The binder covers a surface of a bacterial GrdX family protein made of a short helix, the edge of a nearby strand, the loops at either end of that strand, and parts of a more distant loop and helix.

Target sequence: MERVIITNNPRVLSQYEKVIYIDSDMRDVLVKTRSLIHSGSRLVTYPLGASLRVLFSPYRSIVVDVGDGDMDLEHVEIIETSIVKYDQHMNTRNVDVKNASDYAFIDLELLKSALVESGQAVG

Starting nanobody sequence: EVKLVESGGGLVQPGGSLRLSCAASGSISDIYVTGWYRQTPGKQRDLVADISRRGLTNYGDSVKGRFTISRDNTKNTVYLQMNSLKPEDTAVYYCYGTAGYGVKYWGQGTQVTVSS

Backbone model:
């Protein structure tokens, strides 16, 4: 499997080579990730992270091991639940665009941390 | 094929201003970030500024507050307004663009010289 970053964050695109860039909102990052998981790829990081405050961010980066093996049903549940949770939370709320630069920086820093942590993970 | 053409470089006195342009042509539908790096002889390229297709800007620490990057999507052109120029800003300025999968394209470079 090849480890790839699914992101709409331009700062991530500028710093990493193995990127699938989504020139759209955070929901489309989740949808692309869902498509990969249904096709046999595996999640390396959680799609929504730990903090509800990150849900107002316009940016999200998700690390995936791209493959074409059997579908991982646990990861399917995680990504499907993440999309439902995102939609429920954002149904009546707006993305915080005025702090977009700060969110882009935060997303990049969280990604860097997740890549260091996952560097010892073996599939 | 993607082609990036820089213009607007030159010689200017300290405290002066210059405006760089980078025009993109060719297969540009997948270029999502455009900006400038600069390089002095014998050194690695340093980020100056870049801007996403959607307008998110990023600046190197040494140019914050003095340089402003902007884009005109109708002309596929990105501009760098450089104010309060210092001798330390003397370098070759390379336009760059990043496509999906992190593929990078580079222009030929334009010389900026800040000298008395």
């Amino acid at each position: 499997m090849e480890r790839v970053i699914i992101t709409n964050n331009p700062r991530v695109l500028s710093q990493y080579e193995k990127v699938i860039y989504i020139d759209s909102d955070m929901r489309d990052v989740l949808v692309k990730t869902r498509s990969l998981i249904h096709s046999g790829s595996r999640l390396v990081t959680y799609p929504l992270g730990a903090s509800l405050r990150v849900l107002f961010s316009p940016y999200r980066s998700i690390v995936v091991d791209v493959g074409d093996g059997d579908m991982d049903l646990e990861h399917v549940e995680i990504i499907e639940t993440s999309i439902v949770k995102y939609d429920q939370h954002m149904n009546t709320r707006n993305v915080d665009v005025k702090n977009a630069s700060d969110y882009a920086f935060i997303d990049l820093e969280l990604l860097k941390s997740a890549l260091v942590e996952s560097g010892q993970a073996v599939g | 094929e993607v082609k990036l053409v820089e213009s607007g470089g030159g010689l200017v006195q300290p405290g002066g201003s210059l405006r760089l342009s980078c025009a993109a042509s060719g297969s540009i539908s997948d270029i999502y970030v455009t900006g400038w790096y600069r390089q002095t002889p014998g050194k690695q390229r340093d980020l100056v500024a870049d801007i996403s297709r959607r307008g998110l800007t990023n600046y190197g620490d040494s140019v914050k507050g003095r340089f402003t990057i902007s884009r005109d999507n109708t002309k596929n052109t990105v501009y760098l307004q450089m104010n309060s120029l210092k001798p330390e800003d003397t370098a070759v300025y390379y336009c760059y663009g990043t496509a999906g999968y992190g593929v990078k394209y580079w222009g030929q470079g334009t010389q900026v010289t800040v000298s008395s």

Numbering is sequential along each chain, not by an antibody scheme. All structures and effects described here are predictions from a structural model, plausible but untested by experiment. Each variant is built on the best design so far, called the parent. Mutated residues always belong to the binder, and the partners they contact to the target.

The first variant changes Arg53 to Ser, Arg54 to Tyr and Gly102 to Lys. Both CDR2 arginines form salt bridges with Asp23, while Gly102 in CDR3 grazes Leu13, Tyr16 and Glu17. The mutations appear to compromise predicted binding severely, and no reliable pose emerges. Losing both charges that pair with Asp23 is one plausible cause.

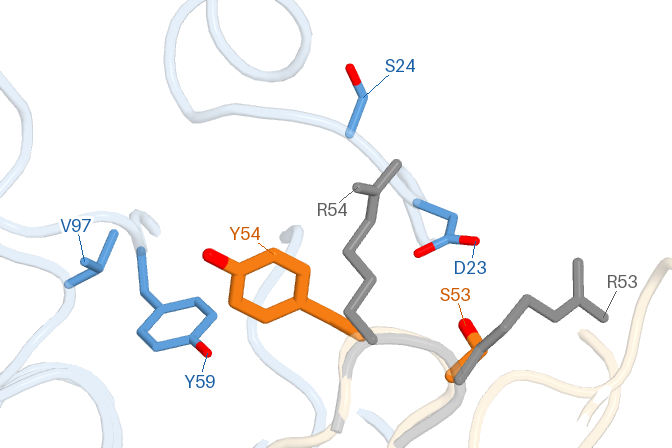
Arg53 to Ser and Arg54 to Tyr, overlaid on the parent pose near target Asp23 and Ser24, with old side chains gray, new ones orange and target residues blue. Throughout, dashed lines are the polar contacts of just the one model drawn; some don't hold up in repeat predictions, and the text doesn't count them.

Thr57 to Val and Asn58 to Pro in CDR2 accompany Tyr96 to Gly in CDR3. Asn58 hydrogen-bonds to Arg11; Thr57 and Tyr96 only brush target Ser101 and Ser14, respectively. Predicted affinity probably sinks below the parent's. Proline still rests against Arg11 but lacks the hydrogen bond, which may contribute, although binder Asp50 gains one to Ser14.

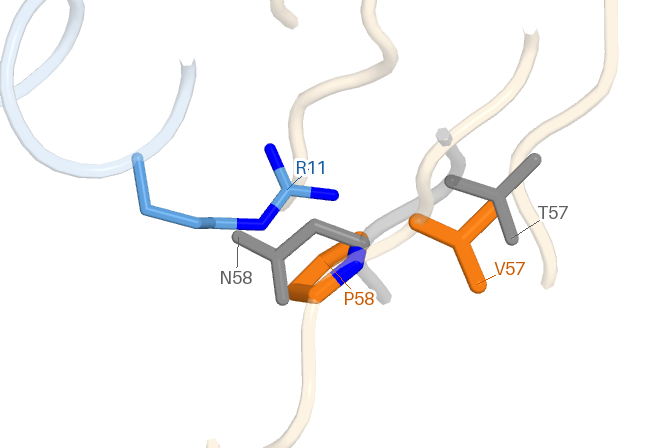
Thr57 to Val and Asn58 to Pro, beside target Arg11.

Val33 to Met, in CDR1, is paired with Gly102 to Tyr. Val33 lies against Pro10 of the short helix. Against the parent, this variant likely loses heavily on predicted binding. The model cannot place it with confidence, perhaps because the larger side chains lack room.

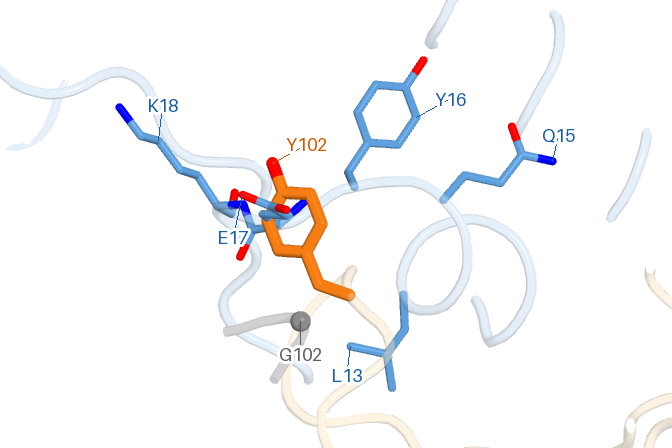
Gly102 to Tyr, overlaid on the parent pose near target Leu13, Tyr16 and Glu17.

Within CDR3, Gly100 changes to Arg and Val103 to Asn. Gly100 just reaches Leu13, and Val103 has no lasting contact. The variant is expected to outperform the parent as a binder, and replaces it. Arg100 lies against Tyr21 and forms a backbone-to-backbone hydrogen bond with it, while Asn103 stays off the target. Closer pairing with the strand edge may explain the gain.

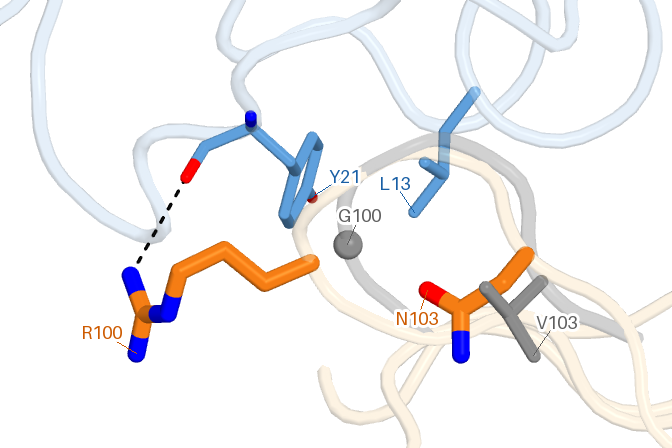
Gly100 to Arg and Val103 to Asn, with target Leu13 and Tyr21.

The next variant combines Tyr32 to Lys, Gly102 to Arg and Lys104 to Thr. Tyr32 in CDR1 rests on Tyr21 and Asp23, and Lys104 in CDR3 hydrogen-bonds to the Ser14 backbone. For modelled binding, the combination is very harmful, leaving no dependable pose. Threonine may be too short to replace lysine, but any of the three could be responsible.

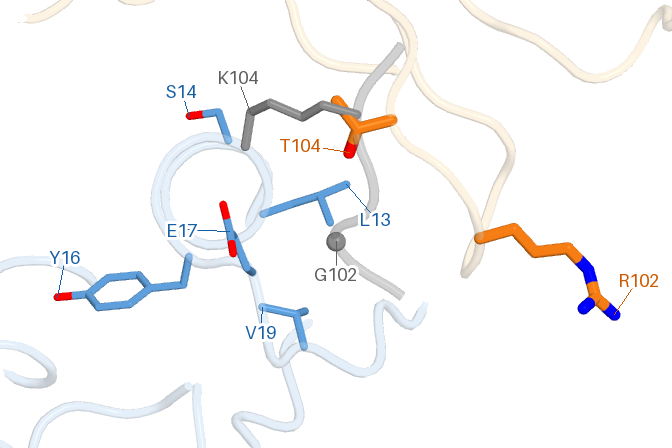
Gly102 to Arg and Lys104 to Thr, overlaid on the parent pose near target Leu13, Ser14 and Tyr16.

Leu56 to Val and Tyr101 to Asn alter two packing residues. Leu56 in CDR2 nestles among the target's Pro10, Tyr59, Ala100 and Ser101, and Tyr101 in CDR3 leans on Ile20. The pair appears to weaken predicted binding greatly. The pose is unresolved; both substitutions remove nonpolar surface, which may matter.

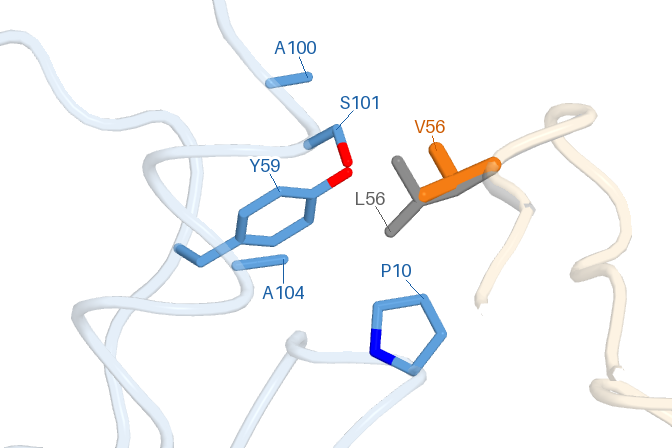
Leu56 to Val, overlaid on the parent pose among target Pro10, Tyr59, Ala100 and Ser101.

Tyr101 to Phe, over Ile20, comes with Gly102 to Leu, beside Tyr16, Glu17 and Val19. Computed affinity probably falls far below the parent's, with no convincing pose. Since phenylalanine keeps the ring, suspicion falls on position 102, where the loop may need glycine's smallness or flexibility.

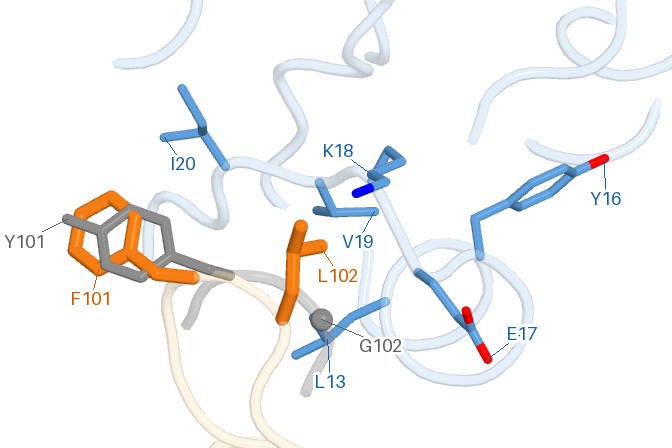
Tyr101 to Phe and Gly102 to Leu, overlaid on the parent pose near target Glu17, Val19 and Ile20.

Tyr32 to Gln, Ala99 to Lys and Tyr101 to Ile involve the ring on Tyr21 and Asp23, a CDR3 residue skimming Leu13, and the ring on Ile20. Predicted binding likely loses to the parent's by a wide margin. Gln32 contacts Leu13 and Tyr21 but not Asp23, Lys99 adds little, and Ile101 merely grazes Val19. Poorer coverage of the strand is a possible reason.

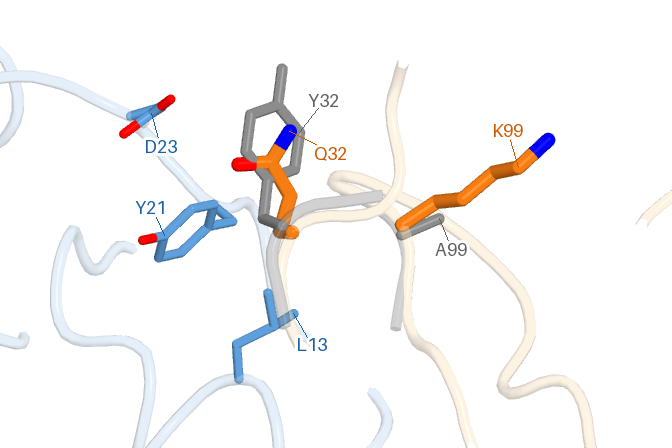
Tyr32 to Gln and Ala99 to Lys, with target Leu13, Tyr21 and Asp23.

Ala99 to Ser and Gly102 to Arg replace two small residues that lightly touch Leu13. The parent is expected to remain much the better binder. The variant has no trustworthy pose, and the mildness of the serine substitution again casts suspicion on position 102.

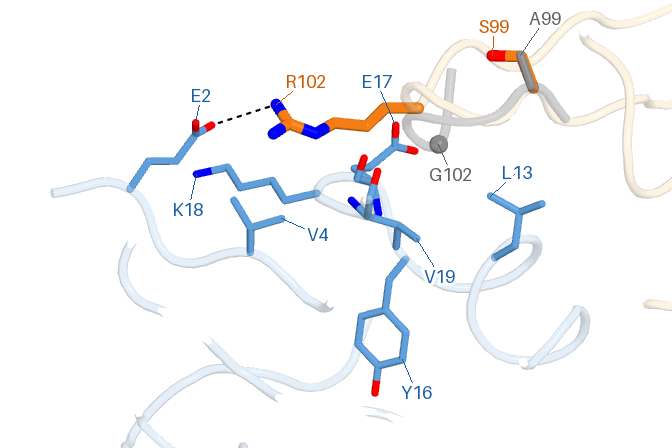
Ala99 to Ser and Gly102 to Arg, near target Leu13, Tyr16, Glu17 and Val19.

Arg54 to Gln and Tyr101 to Ala replace the partners of Asp23 and Ile20, respectively. The effect on modelled binding is harmful. Gln54 hydrogen-bonds to Asp23 but cannot form a salt bridge, and Ala101 pairs with the Val19 backbone but loses Ile20. Either loss could account for the decline.

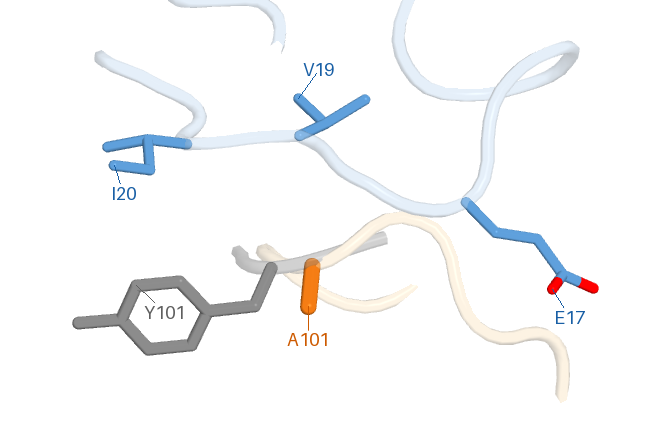
Tyr101 to Ala, with target Glu17, Val19 and Ile20.

The same contacts are at stake with Arg54 to His and Tyr101 to Trp. These mutations appear to compromise predicted binding. Trp101 retains Ile20, and His54 hydrogen-bonds to Asp23 while binder Arg53 takes up the salt bridge. Binder Arg100, however, stops packing against Tyr21. The arginine at 54 may be hard to replace.

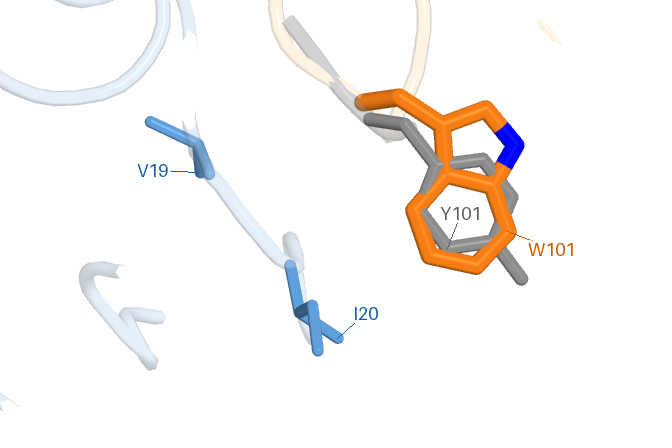
Tyr101 to Trp, with target Val19 and Ile20.

Tyr32 to Arg, Thr98 to Lys and Tyr101 to Asp put charges where the parent packs against Tyr21, Leu13 and Ile20. Predicted affinity probably drops far below the parent's, and no clear pose is found. Burying charge against these largely nonpolar side chains is likely costly.

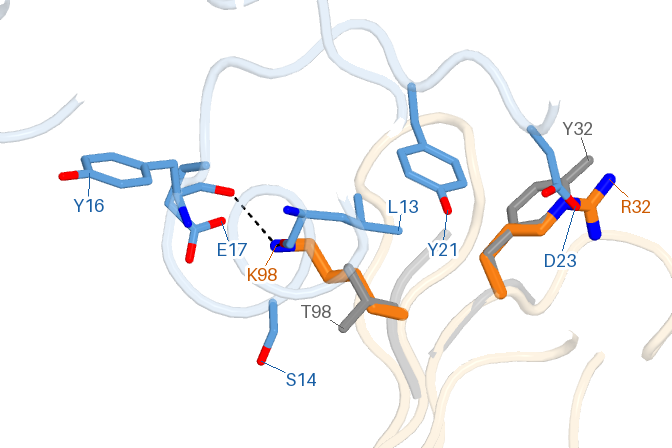
Tyr32 to Arg and Thr98 to Lys, overlaid on the parent pose near target Leu13, Tyr21 and Asp23.

Asp50 to Tyr in CDR2 joins Thr98 to Asp in CDR3. Asp50 hydrogen-bonds to Ser14, and Thr98 sits on Leu13. Against the parent, the variant likely loses on computed binding. The nanobody docks differently, with Tyr50 against Pro10 and hydrogen-bonded to Tyr21 and Asp23. Asp98 also lands near Asp23, where the like charges may repel.

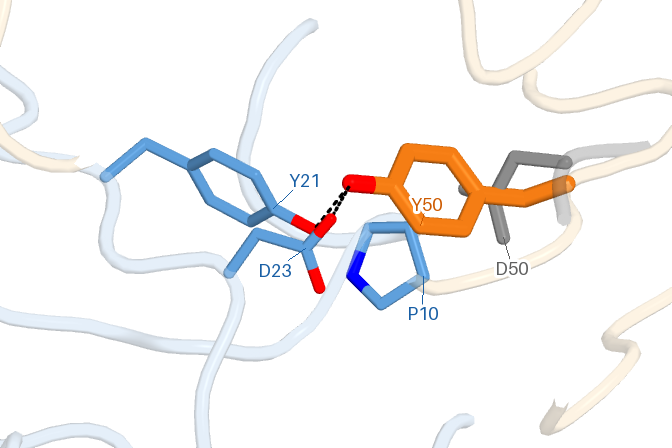
Asp50 to Tyr, with the parent overlaid on the new pose beside target Pro10, Tyr21 and Asp23.

Val33 to Ile, Arg54 to His and Thr98 to Phe affect contacts with Pro10, Asp23 and Leu13. The parent is expected to bind far better, and the variant's placement is uncertain. Extra bulk against the helix may compound the loss of the Arg54 salt bridge.

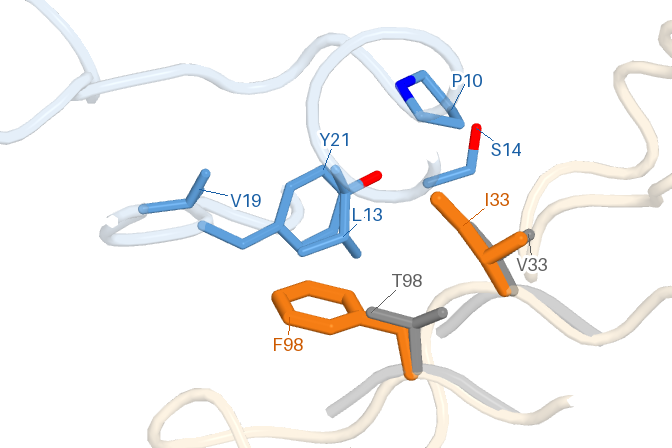
Val33 to Ile and Thr98 to Phe, overlaid on the parent pose near target Pro10 and Leu13.

Tyr96 to Leu and Tyr101 to Leu exchange the rings that brush Ser14 and lean on Ile20. For predicted binding the pair is beneficial, and it is carried forward. Leu101 keeps Ile20, Leu96 makes no persistent contact, and binder Lys104 shifts its hydrogen bonding from the Ser14 backbone to that of Leu13 and Tyr16. CDR3 may seat better, though the contacts do not clearly explain why.

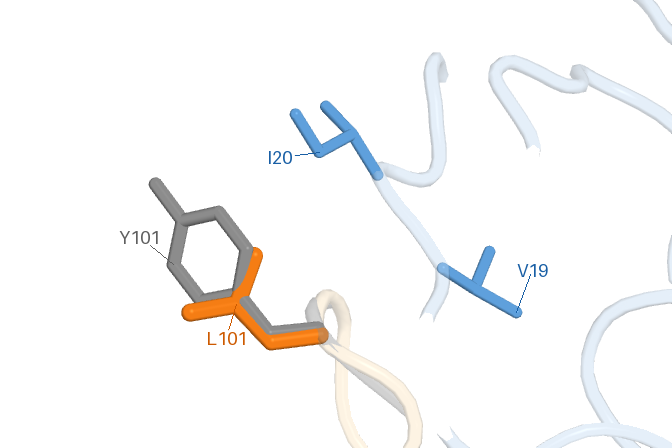
Tyr101 to Leu, with target Val19 and Ile20.

Tyr32 to Phe, Leu96 to Phe and Thr98 to Ala follow. Tyr32 covers Tyr21 and Asp23, Leu96 is clear of the target, and Thr98 meets Leu13. The set appears to boost predicted binding and becomes the parent. Phe32 and Ala98 preserve their positions' contacts, while Phe96 and binder Asp50 now press on Ser14. In the framework, Tyr37 hydrogen-bonds to the Ser14 backbone and Leu47 reaches Gln15. A snugger fit around the helix is the likely reason, though no single mutation can be credited.

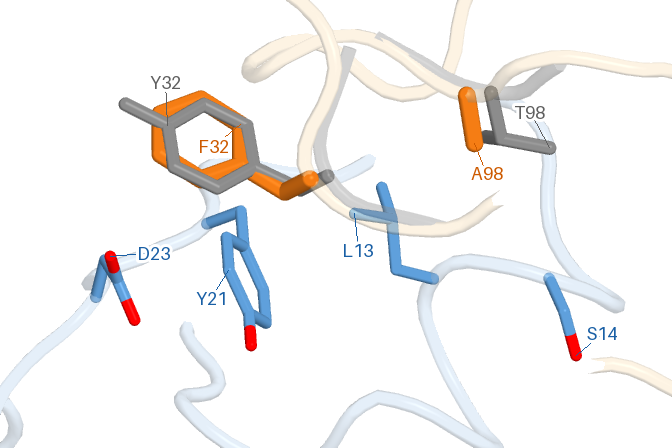
Tyr32 to Phe and Thr98 to Ala, with target Leu13, Ser14, Tyr21 and Asp23.

Thr57 to Lys accompanies Arg100 to Ser. Thr57 skims the target's Arg11 and Ser101, while Arg100 both packs and pairs with Tyr21. Predicted affinity probably stays level, and the parent is retained. Lys57 remains peripheral, and Ser100 gives up the packing but keeps the backbone bond, although binder Leu101 loses its own to Val19. The backbone at 100 may therefore matter more than the side chain.

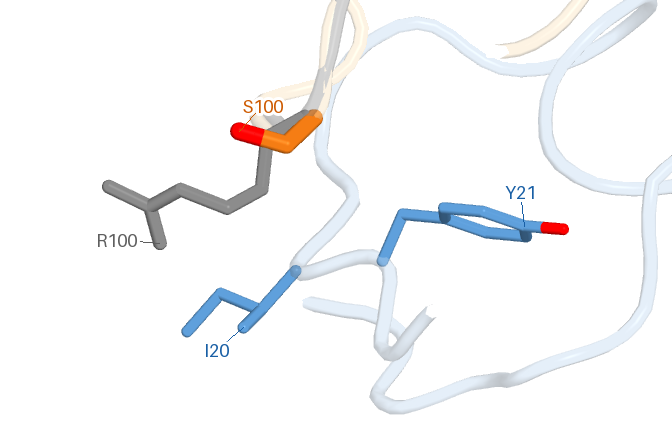
Arg100 to Ser, with target Ile20 and Tyr21.

The best design overall carries Tyr32 to Phe, Tyr96 to Phe, Thr98 to Ala, Gly100 to Arg, Tyr101 to Leu and Val103 to Asn. Its interface is confidently modelled, and it is predicted to bind far better than the starting nanobody.

Final sequence: EVKLVESGGGLVQPGGSLRLSCAASGSISDIFVTGWYRQTPGKQRDLVADISRRGLTNYGDSVKGRFTISRDNTKNTVYLQMNSLKPEDTAVYYCFGAARLGNKYWGQGTQVTVSS

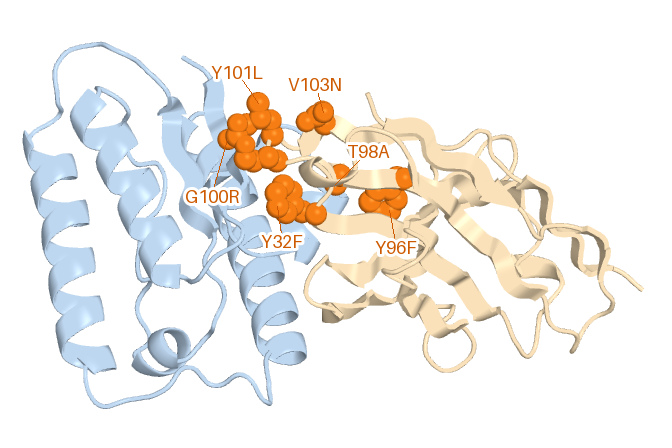
The final complex, with the target pale blue, the binder pale orange and side chains that differ from the start as orange spheres.

The predictions favor a binder that fits closely around the short helix and pairs with the strand edge. On the helix, that means compact Val33 and Ala98 against target Pro10 and Leu13, Leu56 between Pro10 and Tyr59, and Phe96 on Ser14, with hydrogen bonds from binder Tyr37, Asp50, Asn58 and Lys104. Along the strand, they favor backbone bonds from binder positions 100 and 101 to Tyr21 and Val19, leucine at 101, an aromatic ring at 32 over Tyr21, and arginine at 54 opposite Asp23. They disfavor bulk or charge at 98, charge at 32, enlargement of Val33 and every tested replacement of Gly102, although each of these is seen only alongside other mutations.